# Reviewing substitutions in a HexR minibinder

The target is the rpiR-type HTH domain of the transcriptional regulator HexR from Escherichia coli.

Target sequence: MNMLEKIQSQLEHLSKSERKVAEVILASPDNAIHSSIAAMALEANVSEPTVNRFCRSMDTRGFPDFKLHLAQSLANG

Starting binder sequence: MTREQVENLIRIYRAVLPELRRLIEILATVSPEEARIYVGEGAEQYPRDAVEAFESATRTLAELERMAA

A model of the two together, with the target as the first chain:
């Protein structure tokens, strides 16, 4: 399951704040790959810890690691 | 993957690896309380997680570079 499919499948299980992160990413995955954690938190109107919690919910080791997994999914998919 | 896709991934990995290295360095120097502000709940695991992510990404970048050679 690629990262975009994983995010979509988990939307209803995420907290309200984590879902805001997910929606920003799904709207523009390429932007997410090139964003800092601070930029992502600002765009989603959440805290940076919330962005980290989202990434861990996607079974990744934080936002930089998440971006690499997302990039791999876009290249393969 | 196409050569173009491989080269694009190489660029992304090269951009992100320094972010992981800086995260490792910051987490090695801050107090547990400061770490919680940076990464939130579970901050005690983040230094190890960051190292593992960096090591995994380094291996993947080497593989991608071989594919593009």
């Amino acid at each position: 399951m690629n990262m975009l499919e994983k995010i979509q499948s988990q939307l209803e299980h995420l907290s309200k704040s984590e879902r805001k992160v997910a929606e920003v990413i799904l709207a523009s995955p390429d932007n997410a790959i090139h964003s800092s954690i601070a930029a992502m938190a600002l765009e989603a109107n959440v805290s940076e810890p919330t962005v980290n919690r989202f990434c861990r919910s996607m079974d990744t080791r934080g936002f930089p690691d998440f971006k690499l997994h997302l990039a791999q999914s876009l290249a393969n998919g | 993957m196409t050569r173009e896709q491989v080269e694009n991934l190489i660029r992304i990995y090269r951009a992100v690896l320094p972010e992981l290295r800086r995260l490792i360095e910051i987490l090695a120097t801050v107090s547990p309380e400061e770490a919680r502000i940076y990464v939130g709940e579970g901050a005690e695991q983040y230094p190890r997680d960051a190292v593992e992510a960096f090591e995994s990404a380094t291996r993947t970048l080497a593989e991608l570079e071989r594919m593009a050679a």

Nothing here comes from a binding measurement; structures and outcomes alike are predicted.

## Helix 1 and the patch around target A71

The thing to know about N8->F is that it strengthens the predicted interaction with the target. N8, on binder helix 1, has no stable partner, whereas F8 lies against target I33, A71 and A75. Binder Q5 also settles against target A75, and binder I12 against target H34. The ring plausibly covers a nonpolar patch that asparagine leaves open. This mutant becomes the parent sequence.

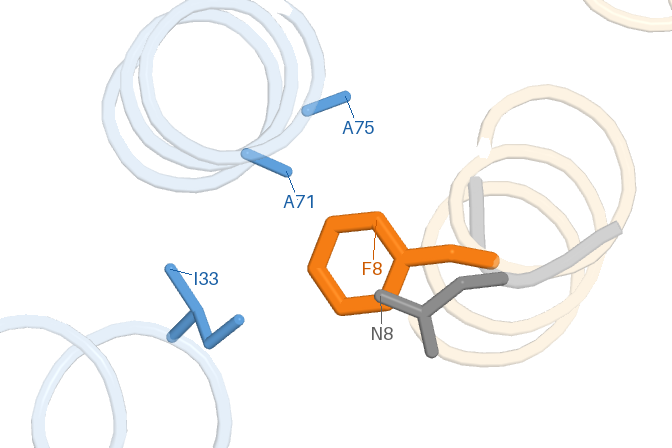
N8->F, with the old side chain in gray, the new one in orange, and target I33, A71 and A75 in blue. Dashes in these pictures mark polar contacts in a single prediction; the text follows the consensus of the predictions, so the two can differ.

Computed for F8->W + I12->E: far weaker binding to the target. In the parent sequence, both side chains rest on target I33 and A71. The mutant cannot be placed reliably, so its contacts are unknown. An oversized ring or a carboxylate on nonpolar surface could each be responsible, and neither is kept.

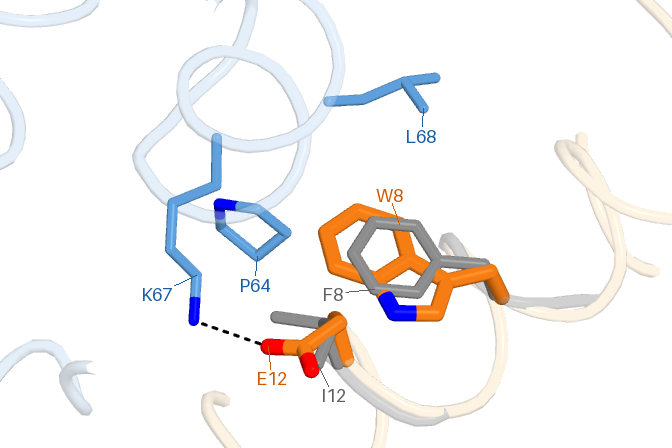
F8->W + I12->E, with the old binder laid onto the new pose, near target P64, K67 and L68.

## Helices 2 and 3 along the polar surface

I'd call A53->V + L64->Y a narrow winner for predicted binding. On helix 3, V53 meets target R61 and D65 just as alanine does, but with more bulk. Y64 forms a hydrogen bond to target Q72, where leucine has no lasting contact. Binder F8 also reaches target L74, and binder V39 gains a backbone hydrogen bond to target N52. Either substitution may supply the gain, and both enter the parent sequence.

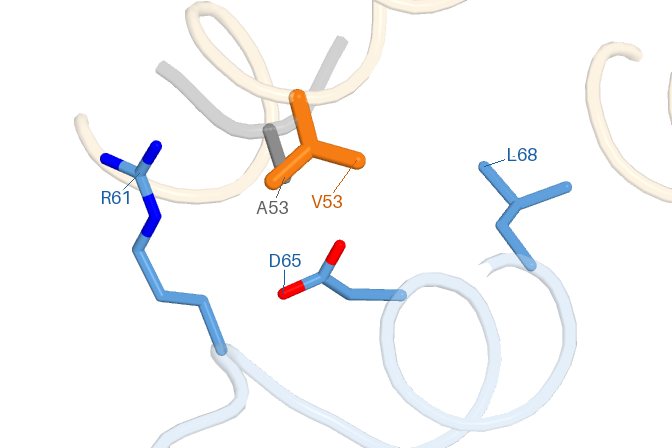
A53->V beside target R61, D65 and L68.

Mutant I37->A behaves in the prediction as a binder equivalent to the parent sequence. This helix 2 position only grazes target P49 with either side chain, so trimming it probably costs little buried surface. I37 stays.

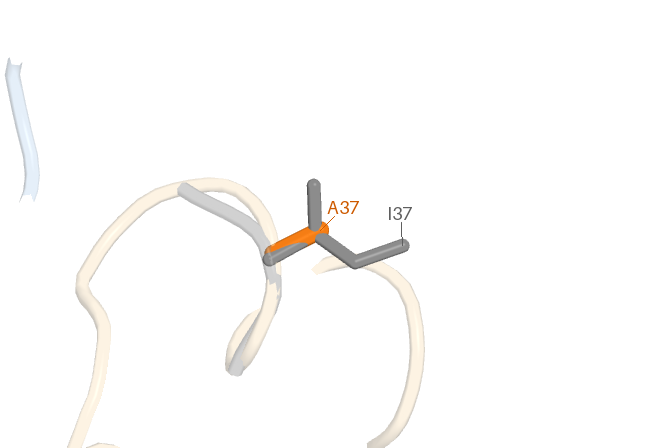
I37->A, with no target residue close enough to be drawn.

Here is the call for E34->Q + D49->A: predicted binding is flat. Binder position 34 has no regular partner either way. A49 still touches target R61 but gives up the salt bridge, while binder Y38 gains a hydrogen bond and packing with target E48. The bridge may be dispensable, or the new contacts may offset its loss. The pair is not adopted.

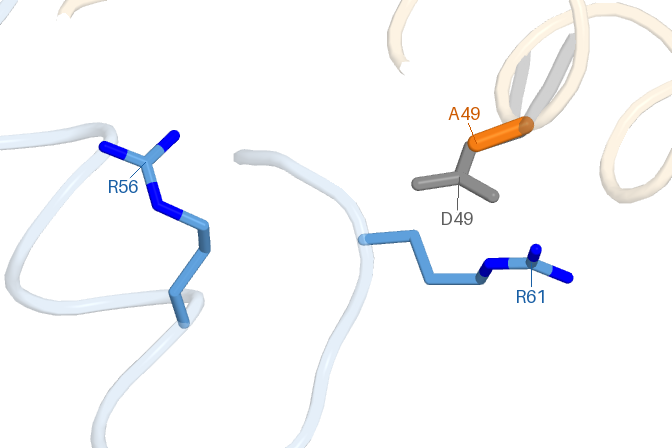
D49->A near target R56 and R61.

## The contacts at target I33 and R61

The thing to know about I12->V is that it leaves the modelled interaction essentially alone. Valine keeps the contacts with target I33 and A71 but falls short of target H34, and binder F8 slips off target L74. Those outer contacts appear to matter little. The parent sequence retains I12.

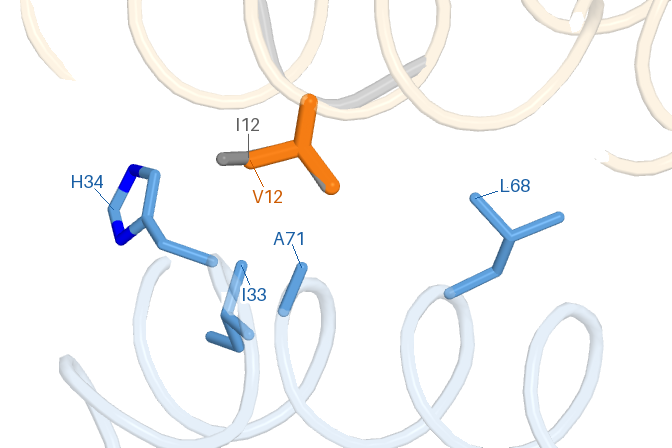
I12->V among target I33, H34, L68 and A71.

Computed for I12->T: practically unaltered binding. Threonine holds target I33 and A71 as valine does, with the same losses at target H34 and L74. Isoleucine, valine and threonine all branch at the beta carbon, which suggests that this shape suffices even with a hydroxyl attached. I12 again stays.

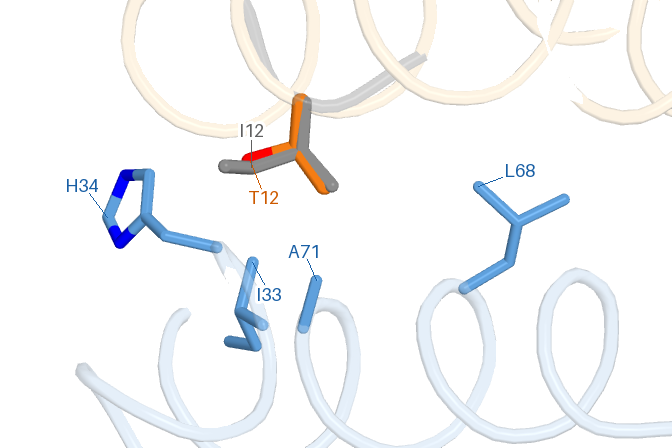
I12->T among target I33, H34, L68 and A71.

I'd call D49->Y neutral for predicted binding. Tyrosine leans on target R61 without aspartate's salt bridge, while target R56 gains a salt bridge to binder E41 and a hydrogen bond to binder Y46. With alanine also tolerated, position 49 seems not to require a charge, although compensation is possible in both mutants. D49 remains.

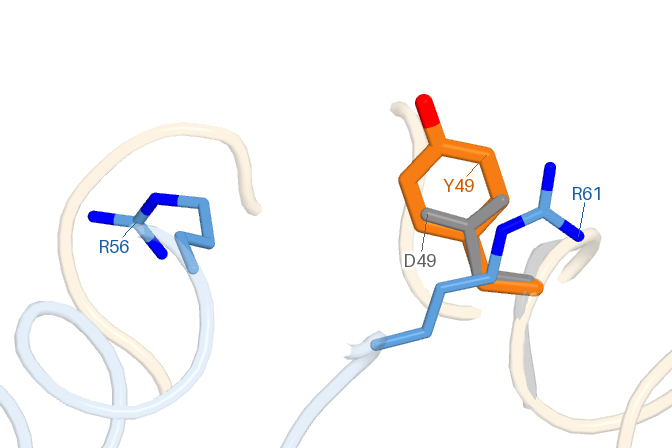
D49->Y near target R56 and R61.

## Target G62 and the helix running to A75

Mutant Y46->E + Y64->L is modelled as a compromised binder. Position 46, on helix 3, trades packing against target G62 for a salt bridge with target R56. Restoring L64 removes that position's hydrogen bond to target Q72. An exposed ion pair may be poor compensation for these losses, but the cost cannot be divided between the substitutions. Both are dropped.

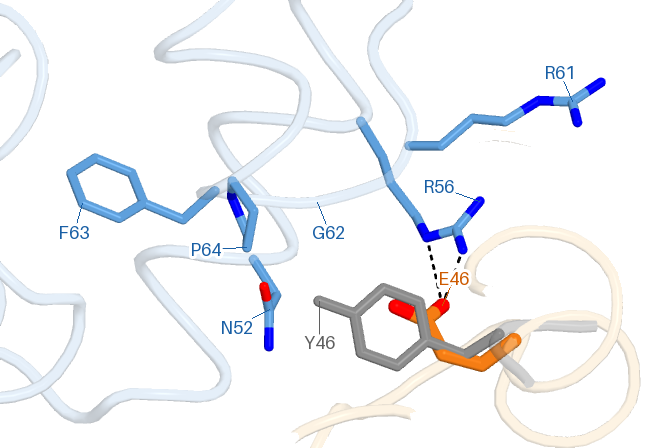
Y46->E with target N52, R56 and R61 through P64.

Here is the call for F8->Y + Y46->D: expected binding is down. Y8 keeps target A71 and A75 but loses I33 and L74, perhaps because its hydroxyl suits that nonpolar surface poorly. The short D46 leaves target G62 and only brushes R56. Both sites lose packing, so either could explain the decline. The parent sequence stands.

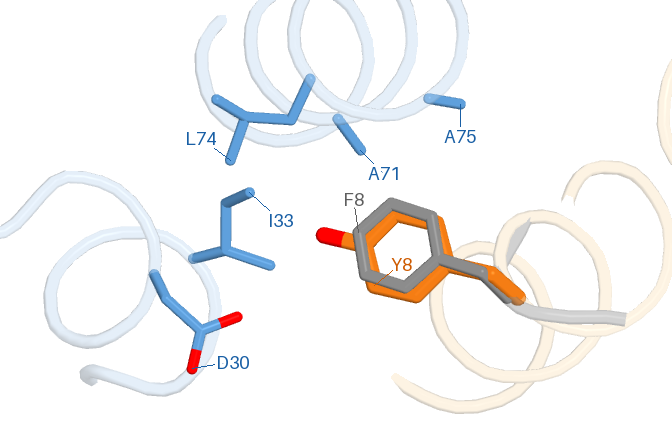
F8->Y with target D30, I33, A71, L74 and A75.

The thing to know about Q5->M + F8->V is that it greatly weakens the predicted interaction. M5 still touches target A75, but lacks the amide with which glutamine bonds to that residue's backbone. V8 makes none of the ring's contacts with target I33, A71, L74 and A75. Loosening neighboring turns of helix 1 together may be what hurts. Neither substitution is retained.

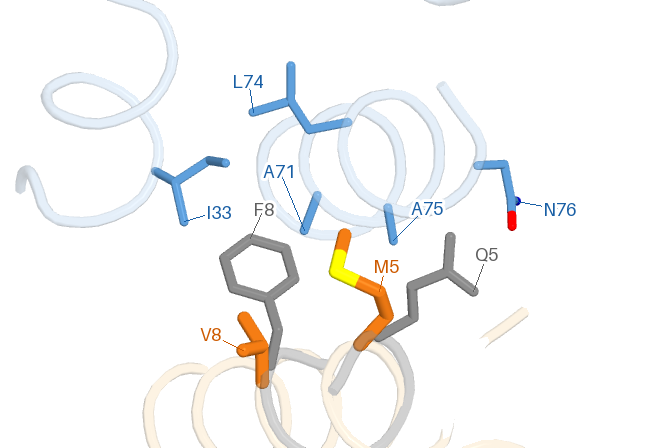
Q5->M + F8->V with target I33, A71, L74, A75 and N76.

Computed for Y13->M + A57->Y: much weaker binding. M13 stays against target L68 but loses tyrosine's hydrogen bond to target Q72. On helix 3, Y57 presses on L68, which alanine hardly reaches, and forms hydrogen bonds to target D65 and H69. Meanwhile, binder F8 loses target L74 and A75, and binder L20 loses target P64. The added bulk, the missing Y13 bond or both may unseat helix 1. The pair is discarded.

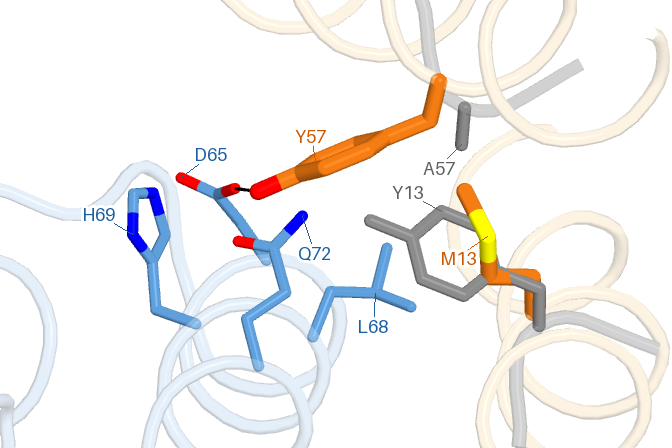
Y13->M + A57->Y with target D65, L68, H69 and Q72.

I'd call F8->Y + Y46->E a loser for predicted binding. Y8 again misses target I33 and L74, and E46 again exchanges target G62 for a salt bridge with target R56. Every mutant with an acid at position 46 fares worse, though each carries another substitution, so the case against the acid is only suggestive. F8 and Y46 stay.

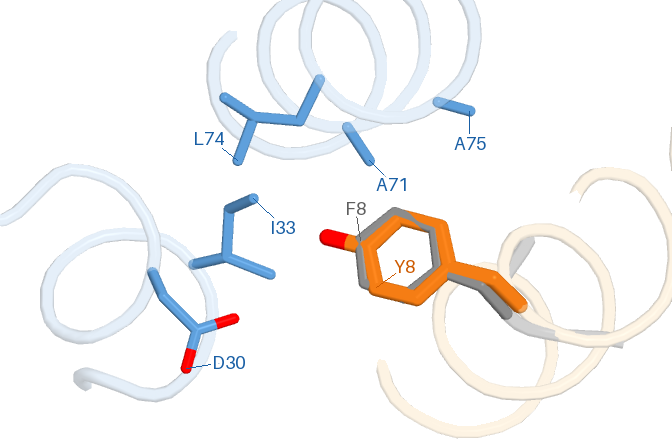
F8->Y beside target D30, I33, A71, L74 and A75.

## The loop after helix 2 and the length of helix 1

Mutant Q5->L + G40->V behaves as a poorer binder in the prediction. L5 touches target A75 without bonding to its backbone, and binder F8 loses target L74 and A75. In the loop, glycine merely skims target P49, whereas V40 rests on target N52 and R53. The lost hydrogen bond may outweigh this packing, or valine may strain a turn suited to glycine. The parent sequence is unchanged.

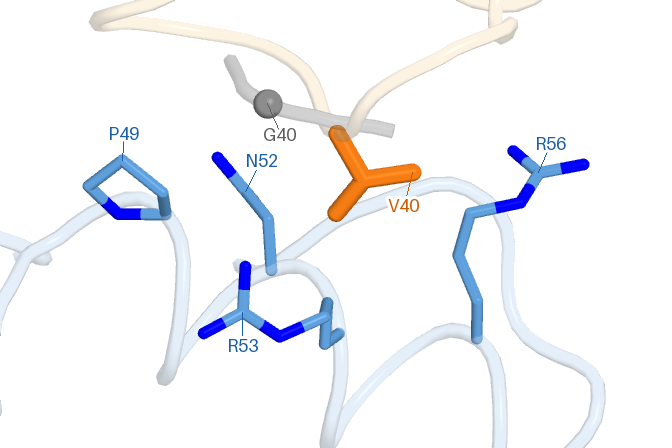
G40->V near target P49, N52, R53 and R56.

Here is the call for P18->A + Q45->E: predicted binding is up. Neither position holds a steady contact with the target before or after, so contacts do not explain the gain. Replacing proline could make helix 1 more regular, and glutamate on helix 3 could complement the target's arginines from a distance, but both ideas are conjecture. The pair joins the parent sequence.

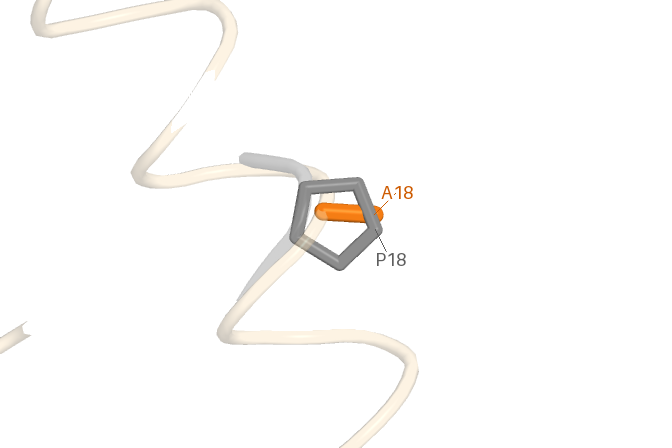
P18->A, with no target residue near enough to be drawn.

The thing to know about F8->A is that it leaves the computed interaction about where it is. Alanine loses all the ring's contacts with target I33, A71, L74 and A75, and binder Q5 lets go of target A75. The only gain is binder E19 against target P64, so the contacts explain this poorly. Although phenylalanine improves on asparagine in the starting design, it appears dispensable here, perhaps because the intervening substitutions support the interface. F8 is kept.

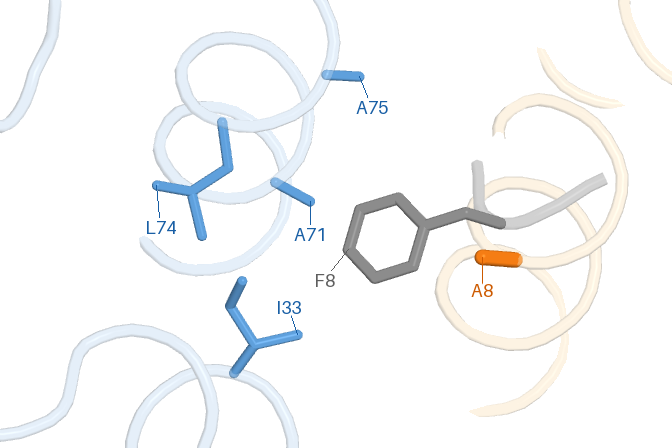
F8->A with target I33, A71, L74 and A75.

Computed for L23->Y: far weaker binding to the target. Leucine, on helix 1, just grazes target P64, and tyrosine just grazes target N52. Binder V39 loses its backbone hydrogen bond to N52 and binder Y46 leaves target G62, while new contacts form at target E48 and R53. The larger ring may disturb how the binder's helices sit together. L23 stays.

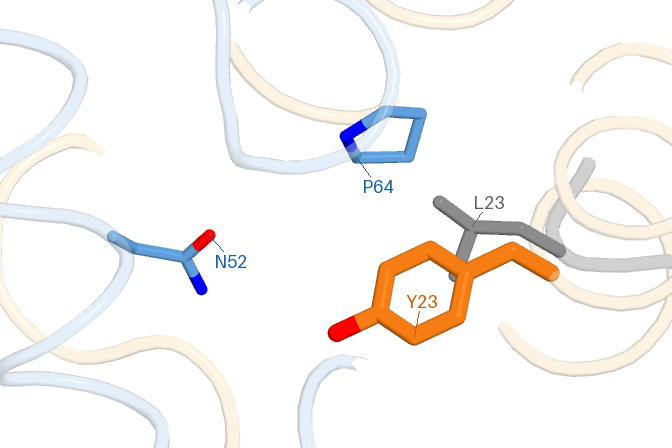
L23->Y near target N52 and P64.

## The interface as a whole

The best design carries N8->F + P18->A + Q45->E + A53->V + L64->Y. It is predicted to bind far better than the starting sequence, and its interface is modelled with confidence.

Final binder sequence: MTREQVEFLIRIYRAVLAELRRLIEILATVSPEEARIYVGEGAEEYPRDAVEVFESATRTLAEYERMAA

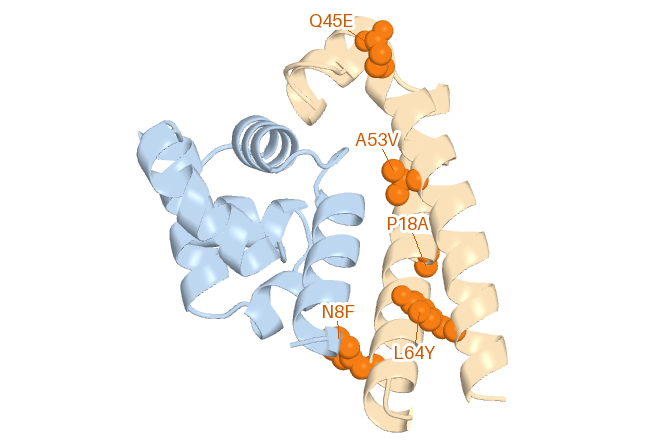
The final complex, with the target in pale blue, the binder in pale orange, and side chains that differ from the start as orange spheres.

The predictions favor a largely nonpolar face on helix 1, with binder F8, L9, I12, V16 and L20 covering target I33 and the stretch from P64 to A75. Phenylalanine at position 8 is the only gain traced to a single substitution, although alanine matches it in the final background. Position 12 accepts isoleucine, valine or threonine. Around this face, binder Q5 bonds to the backbone of target A75, binder Y13 and Y64 bond to target Q72, and binder E19 pairs with target K67.

On helix 3, the favored design sets the ring of Y46 against target G62, compact V53 against target R61 and D65, and acidic E52 beside target R61. Position 49 is permissive. Binder L9, V16, E19, L20 and E52 are never varied, so their roles rest on modelled contacts alone. Binder A18 and E45 are worth keeping together despite making no steady contact.

The predictions argue directly against tyrosine at position 23. Evidence from pairs alone also disfavors acids at 12 or 46, tryptophan, tyrosine or valine at 8, nonpolar replacements for Q5 or Y13, and added bulk at 40 or 57. A new salt bridge or hydrogen bond is no assurance of better predicted binding when existing packing is lost along with it.